The starting design is a 69-residue minibinder with three helices, and it has no well-defined position on its target, a carrier domain-containing protein from the Terrabacteria group. All structures and binding outcomes here are computed predictions, not experimental measurements.

Target sequence: MQRKQEIQEIVKNYIGTRISLDDLDEEINIFEEGLVNSLFAIELMTFLEKAFAIKVGMDDLDMSYYRSIHAIADFVMRKEAEGVV

Starting binder sequence: MSSIKEEIERLKELLRRNAGDPRLNEIRRSFDKVVRLYRESDGEPSEEEDEMLREMLKSLFDEFMKIMQ

Each mutant is built on the running best, initially the starting design, and every mutation is in the binder.

## Mutant 1: E49R/M52W

E49R reverses a charge on helix 3, and M52W puts a large aromatic ring one turn away. Neither original residue has reliable contacts. The pair is predicted to be inconsequential for binding and is not kept.

Binder R49 forms a salt bridge with target D59, hydrogen-bonds to the M58 backbone and touches M58 and L61. Binder W52 lies against target A41, M45, L61, D62, M63 and Y66. Plausible contacts alone evidently do not make a better design.

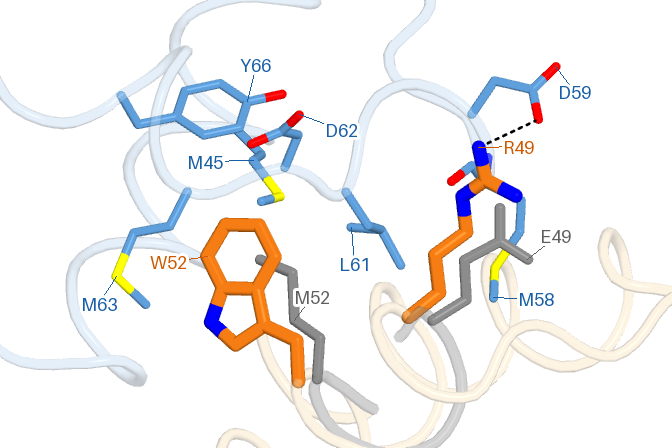
E49R/M52W beside target M45, M58, D59, L61, D62, M63 and Y66, with old side chains in gray, new ones in orange and target residues in blue. In every panel, a dashed line is a polar contact in that particular model; the text counts only contacts that most of the models share.

## Mutant 2: K33F

K33F replaces a helix 2 lysine, which has no defined partner, with phenylalanine. When it is introduced, predicted binding improves, and this mutant becomes the running best.

The ring settles among target I42, M45, T46, E49 and V56, where a helix meets a loop. This largely nonpolar patch probably suits phenylalanine because the ring can be buried without the cost of stripping water from a charge.

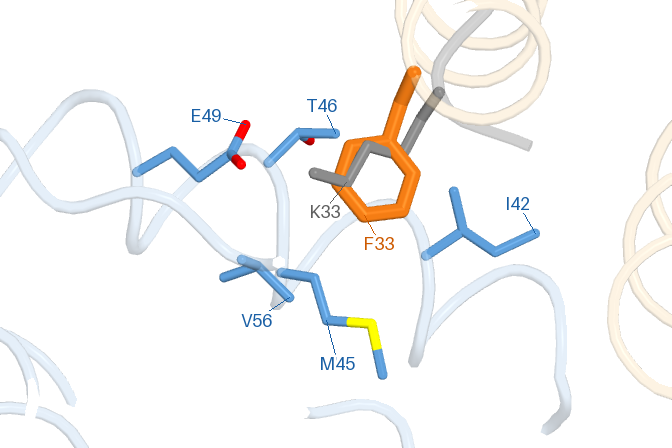
K33F with target I42, M45, T46, E49 and V56.

## Mutant 3: E40D

Binder E40, on helix 2, forms a salt bridge with target K55, and E40D shortens it by one methylene group. Predicted recognition of the target is essentially unchanged, so E40 stays.

Aspartate makes the same salt bridge, perhaps because the flexible lysine can reach an acid of either length.

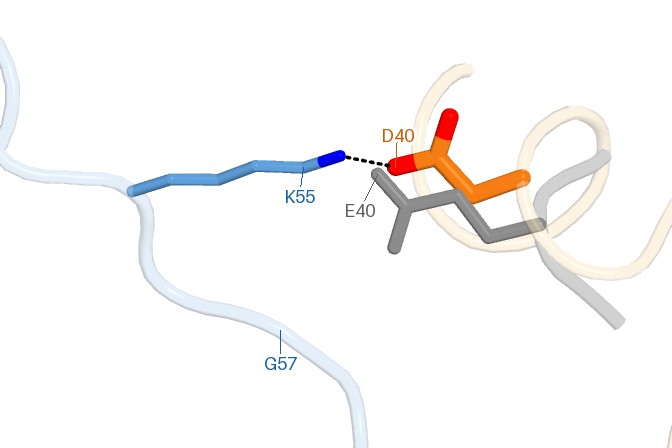
E40D with target K55 and G57.

## Mutant 4: R39S

R39S trades a helix 2 arginine that has no lasting contact with the target for a small polar residue. Relative to the running best, it leaves the modelled association about the same and is not retained.

Serine also finds no partner. Elsewhere, binder M56 gains contact with target M45, to no apparent benefit.

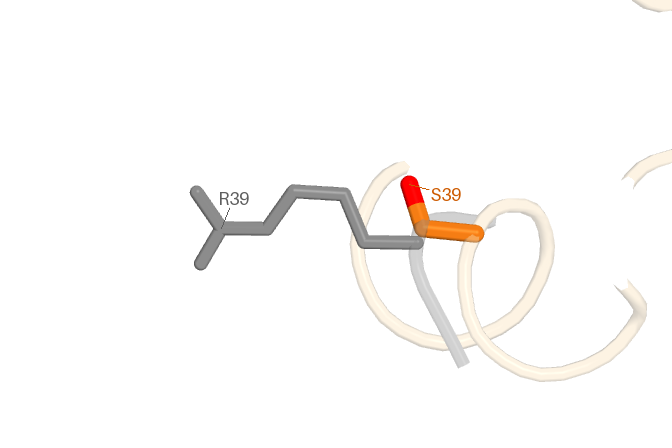
R39S, with no target residue near enough to be drawn.

## Mutant 5: L37Y/M56A

Binder L37, on helix 2, rests against target G57, M58 and L61, while binder M56, on helix 3, touches target I42 and L61. L37Y enlarges the first and M56A truncates the second. The pair is predicted to be strongly detrimental and is discarded.

The binder loses its defined placement. Tyrosine may crowd the target loop, or alanine may leave a gap in the nonpolar interface, but the two effects cannot be separated.

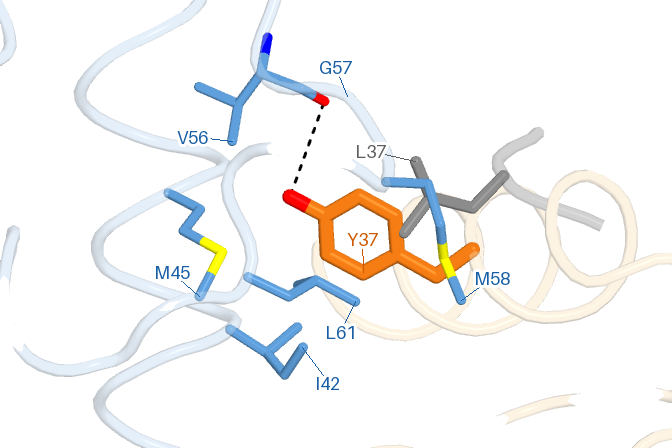
L37Y with target I42, M45, V56, G57, M58 and L61.

## Mutant 6: L37M/E40K

L37M places a more flexible side chain where leucine meets target G57, M58 and L61, and E40K reverses the charge paired with target K55. When both enter the running best, predicted binding declines sharply, and neither is kept.

No reliable arrangement of the complex remains. Repulsion between the new lysine and target K55 is a reasonable explanation, although losing leucine's branched shape may also matter.

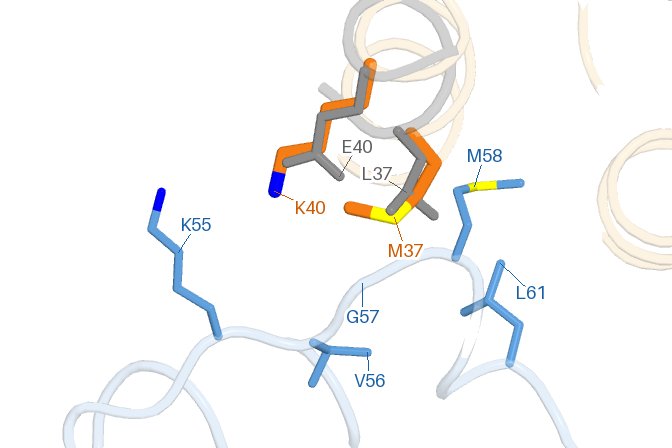
L37M/E40K with target K55, V56, G57, M58 and L61.

## Mutant 7: S30L/E55S

S30L enlarges a helix 2 serine that touches target I42, and E55S removes a helix 3 charge with no consistent partner. In this mutant, predicted recognition is better, and both mutations join K33F in the running best.

Binder L30 covers target I42, E43 and T46, and binder S55 hydrogen-bonds to target S38. Elsewhere, binder R29 gains a hydrogen bond to target T46, and binder R36 and S41 touch target K55 and M58, respectively. Binder E26 loses a salt bridge to target R18. Leucine probably extends the nonpolar surface beside binder F33, but the new serine may share the credit.

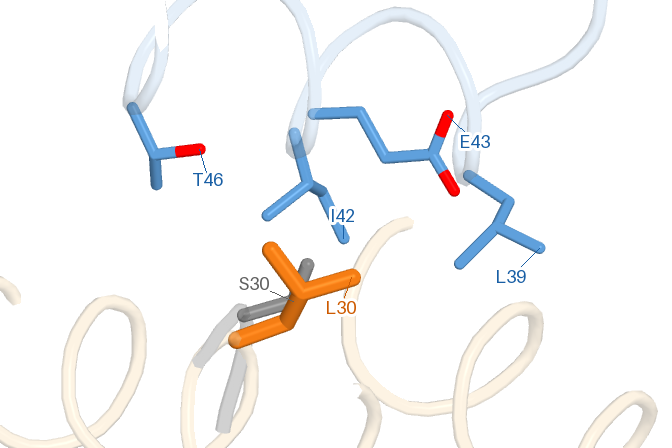
S30L with target L39, I42, E43 and T46.

## Mutant 8: E13R/R39E/M52K/S59I

E13R and R39E reverse charges on helices 1 and 2 that do not engage the target. On helix 3, M52K replaces a methionine touching target L61 and M63, and S59I replaces a serine touching target S38 and L39. Relative to the running best, the set strengthens the predicted association, and all four are carried forward.

Binder I59 keeps the serine's neighbors and adds target I42, while binder K52 retains only target L61. Binder R13 and E39 have no steady partners, and binder R29, S41 and L53 lose contact with target T46, M58 and L61, respectively. Better nonpolar coverage by isoleucine is a plausible cause, though no mutation is isolated.

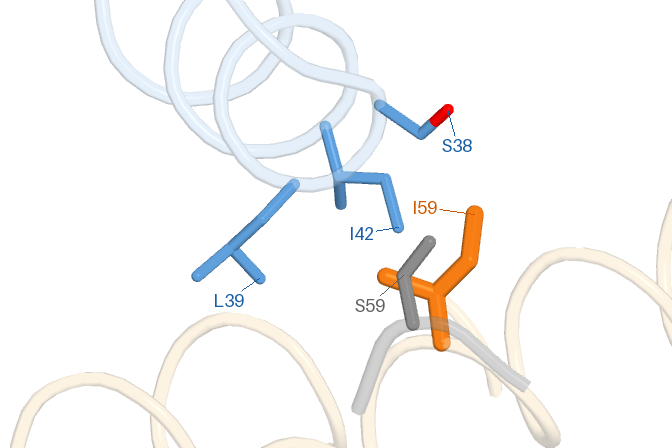
S59I with target S38, L39 and I42.

## Mutant 9: I59Q/E63L

I59Q makes the residue facing target S38, L39 and I42 polar, and E63L replaces a helix 3 glutamate lying against target L39. The computed effect on binding is detrimental, so the running best stands.

Binder Q59 hydrogen-bonds to target S38 and still touches L39, but loses I42. Binder L63 only grazes target L39, while binder M56 picks up target L61. The hydrogen bond may not repay the packing lost at the two mutated positions.

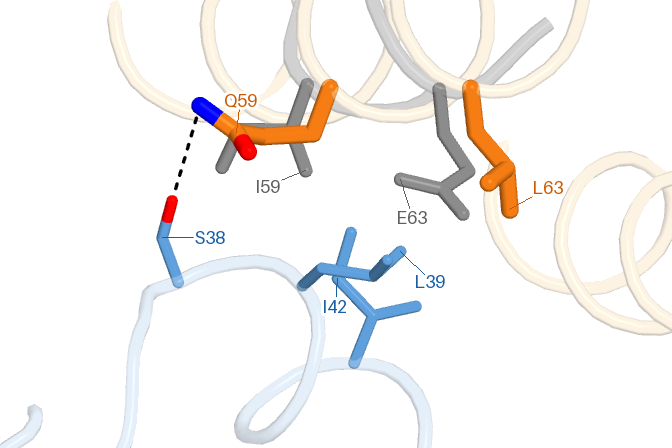
I59Q/E63L with target S38, L39 and I42.

## Mutant 10: F33K/E63K

F33K removes the ring seated among target I42, M45, T46, E49 and V56, and E63K reverses the charge next to target L39. With these mutations, predicted binding falls steeply, and both are dropped.

The binder no longer has a settled position, just as in the starting design, which also has K33. Loss of the ring is therefore the likely main cause, although E63K may contribute.

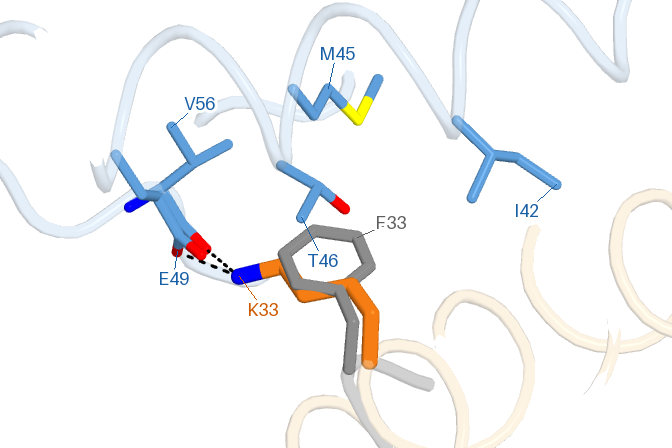
F33K with target I42, M45, T46, E49 and V56.

## Mutant 11: K52F

K52F substitutes an aromatic ring for the helix 3 lysine touching target L61. In this mutant, predicted recognition is poorer, and the lysine stays.

Binder F52 reaches target M45, L61 and M63. Binder R29 also regains its hydrogen bond to target T46, and binder M56 touches target L61. These added contacts do not explain the decline. Possibly a positive charge better suits this target loop, which carries the acidic D59 and D62.

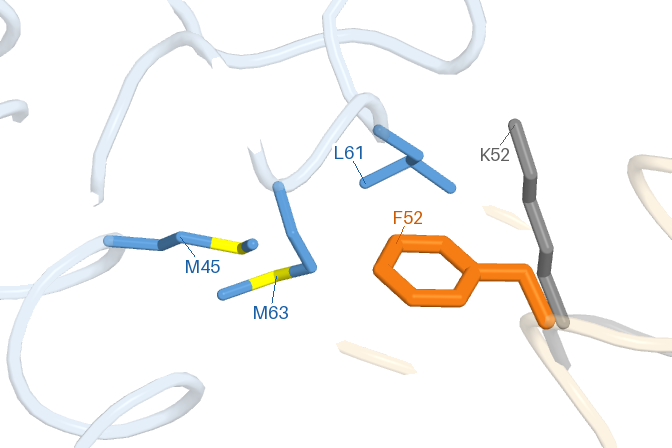
K52F with target M45, L61 and M63.

## Mutant 12: R29E/S41K

R29E reverses a charge on helix 2, and S41K adds one in the following loop. Neither original residue has a persistent target contact at this stage. Relative to the running best, the pair strengthens the modelled association, and both are adopted.

Binder E29 forms a salt bridge with target K50, whereas binder K41 finds no partner. The new ion pair is the likelier source of the gain, though an indirect effect of S41K cannot be excluded.

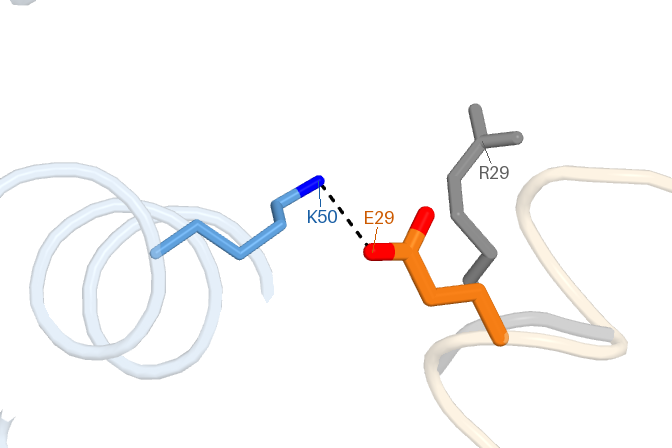
R29E with target K50.

## Mutant 13: E44N

E44N neutralizes a binder loop residue that does not engage the target. The mutation is predicted to be inconsequential and is not kept.

Asparagine makes no lasting contact either, which suggests that this position matters little to the interface.

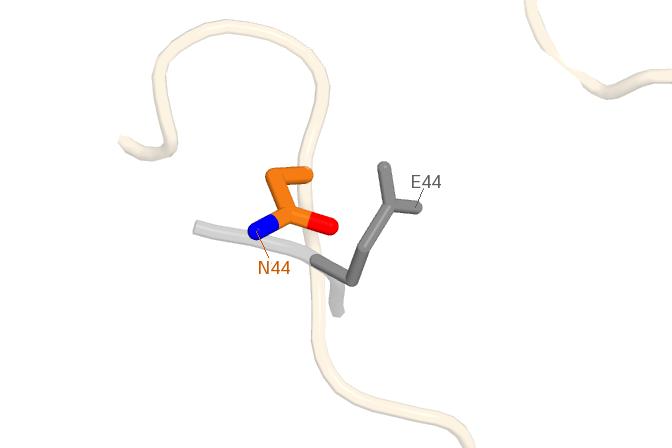
E44N, with no target residue close enough to show.

## Mutant 14: L30E/K52R/M56H/E63K

L30E puts a charge where leucine covers target I42, E43 and T46. K52R replaces a lysine that touches target L61 and now hydrogen-bonds to its backbone. M56H and E63K alter residues resting on target I42 and L39, respectively. When all four are introduced, predicted binding declines greatly, and the running best is retained.

The complex has no dependable geometry. Glutamate and histidine both bring polar groups toward target I42, which probably spoils its nonpolar surroundings, but the loss cannot be assigned to any one mutation.

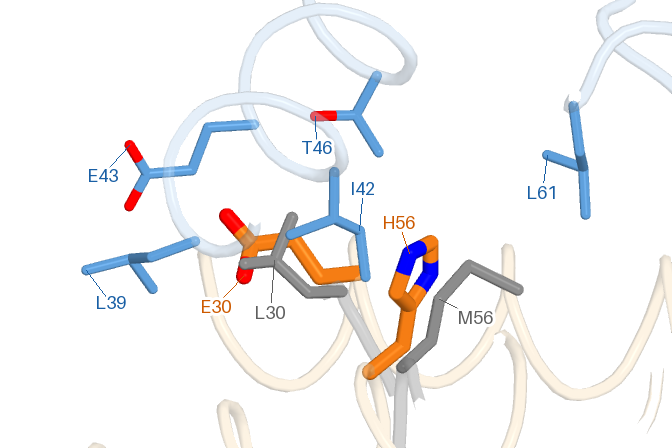
L30E/M56H with target L39, I42, E43, T46 and L61.

## Mutant 15: R36Y/L53V

R36Y replaces a helix 2 arginine that forms a salt bridge with target E49, lies along K55 and hydrogen-bonds to the V56 backbone. L53V shortens a helix 3 leucine touching target M58. Predicted recognition is far poorer, and the mutant is set aside.

The binder cannot be placed with confidence. Tyrosine lacks arginine's charge, while valine has less reach and favors helices less than leucine, so either could be responsible.

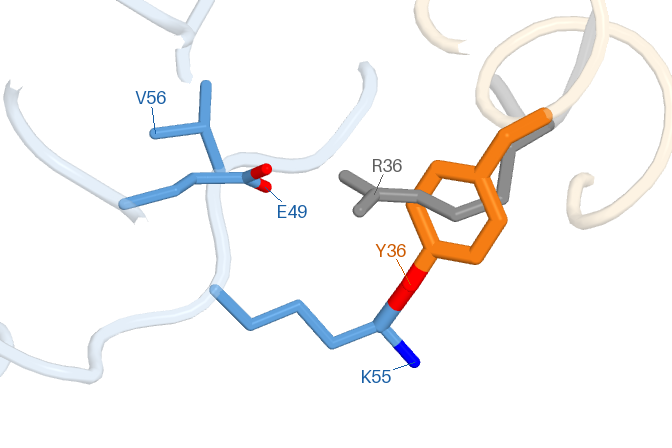
R36Y with target E49, K55 and V56.

## Mutant 16: L53W/L60Y

L53W and L60Y put large aromatics in place of helix 3 leucines that touch target M58 and I42, respectively. Relative to the running best, they greatly weaken the predicted association and are not kept.

Each ring keeps its leucine's partner, but binder E26 loses its packing against target E43, as does binder K52 against target L61. The extra bulk may prevent the helices from seating closely.

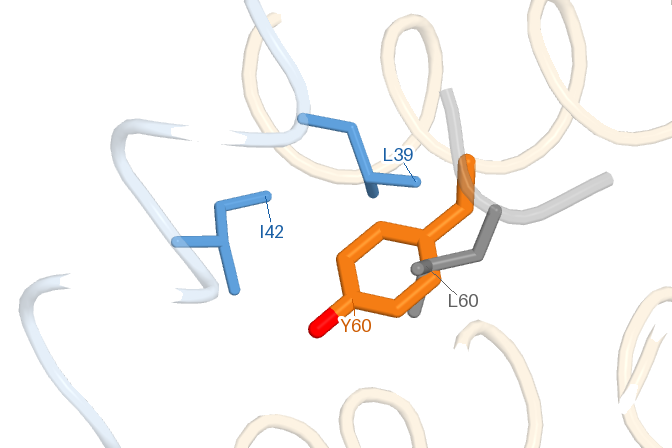
L60Y with target L39 and I42.

## Mutant 17: E40D

E40D again shortens the glutamate paired with target K55, now in a more heavily mutated binder. Its predicted effect is inconsequential, and E40 remains.

The salt bridge survives as before, suggesting that charge matters more than length here.

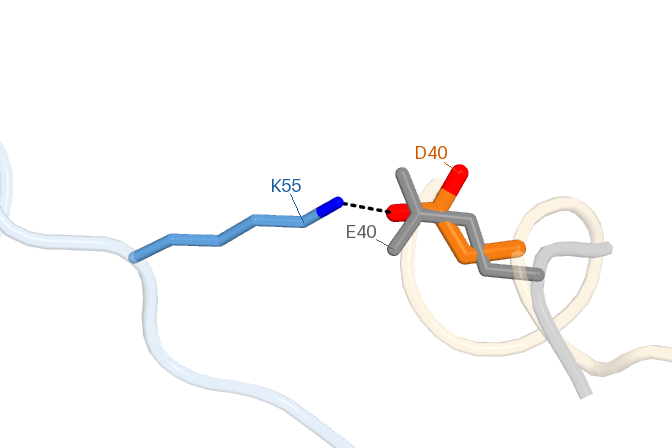
E40D with target K55.

## What the target wants from a binder

The best design overall is mutant 12, which carries E13R/R29E/S30L/K33F/R39E/S41K/M52K/E55S/S59I. It is predicted to bind far better than the starting design, through a confidently modelled interface.

Final binder sequence: MSSIKEEIERLKRLLRRNAGDPRLNEIRELFDFVVRLYEEKDGEPSEEEDEKLRSMLKILFDEFMKIMQ

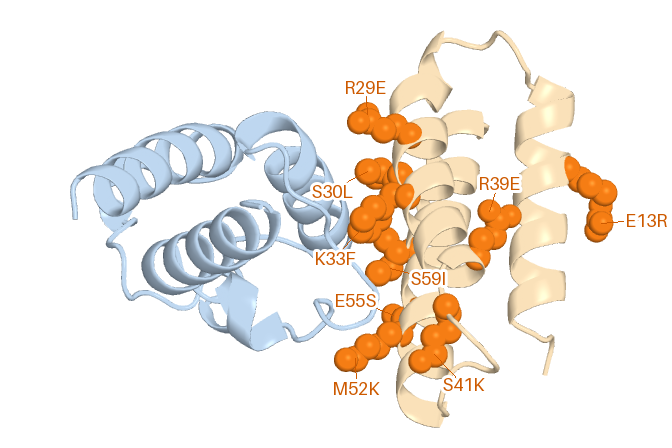
The final complex, with the target in pale blue, the binder in pale orange and side chains that differ from the start as orange spheres.

The predictions favor a nonpolar face on binder helices 2 and 3, centered on target I42. Phenylalanine at binder position 33 has the clearest support, because it improves predicted binding on its own. Binder L30, M56, I59 and L60 complete the cover of target I42, and binder L37 and L53 meet the target loop around M58. Medium-sized nonpolar side chains appear to suit these positions, although that evidence comes from combined mutations.

Around this center, the predictions favor complementary polar groups: an acid at binder position 29 for target K50, arginine at 36 for target E49, and either acid at 40 for target K55. Lysine is preferred to phenylalanine at binder position 52, beside target L61. Binder E63 rests on target L39 and is replaced only in combinations, all of them unfavorable.

The predictions disfavor mutants that put polar or very small residues in the nonpolar center, bring large aromatics to binder positions 37, 53 or 60, or break the salt bridges at 36 or 40. Added contacts alone do not ensure better predicted binding, so each side chain should match the size and chemistry of the surface it faces.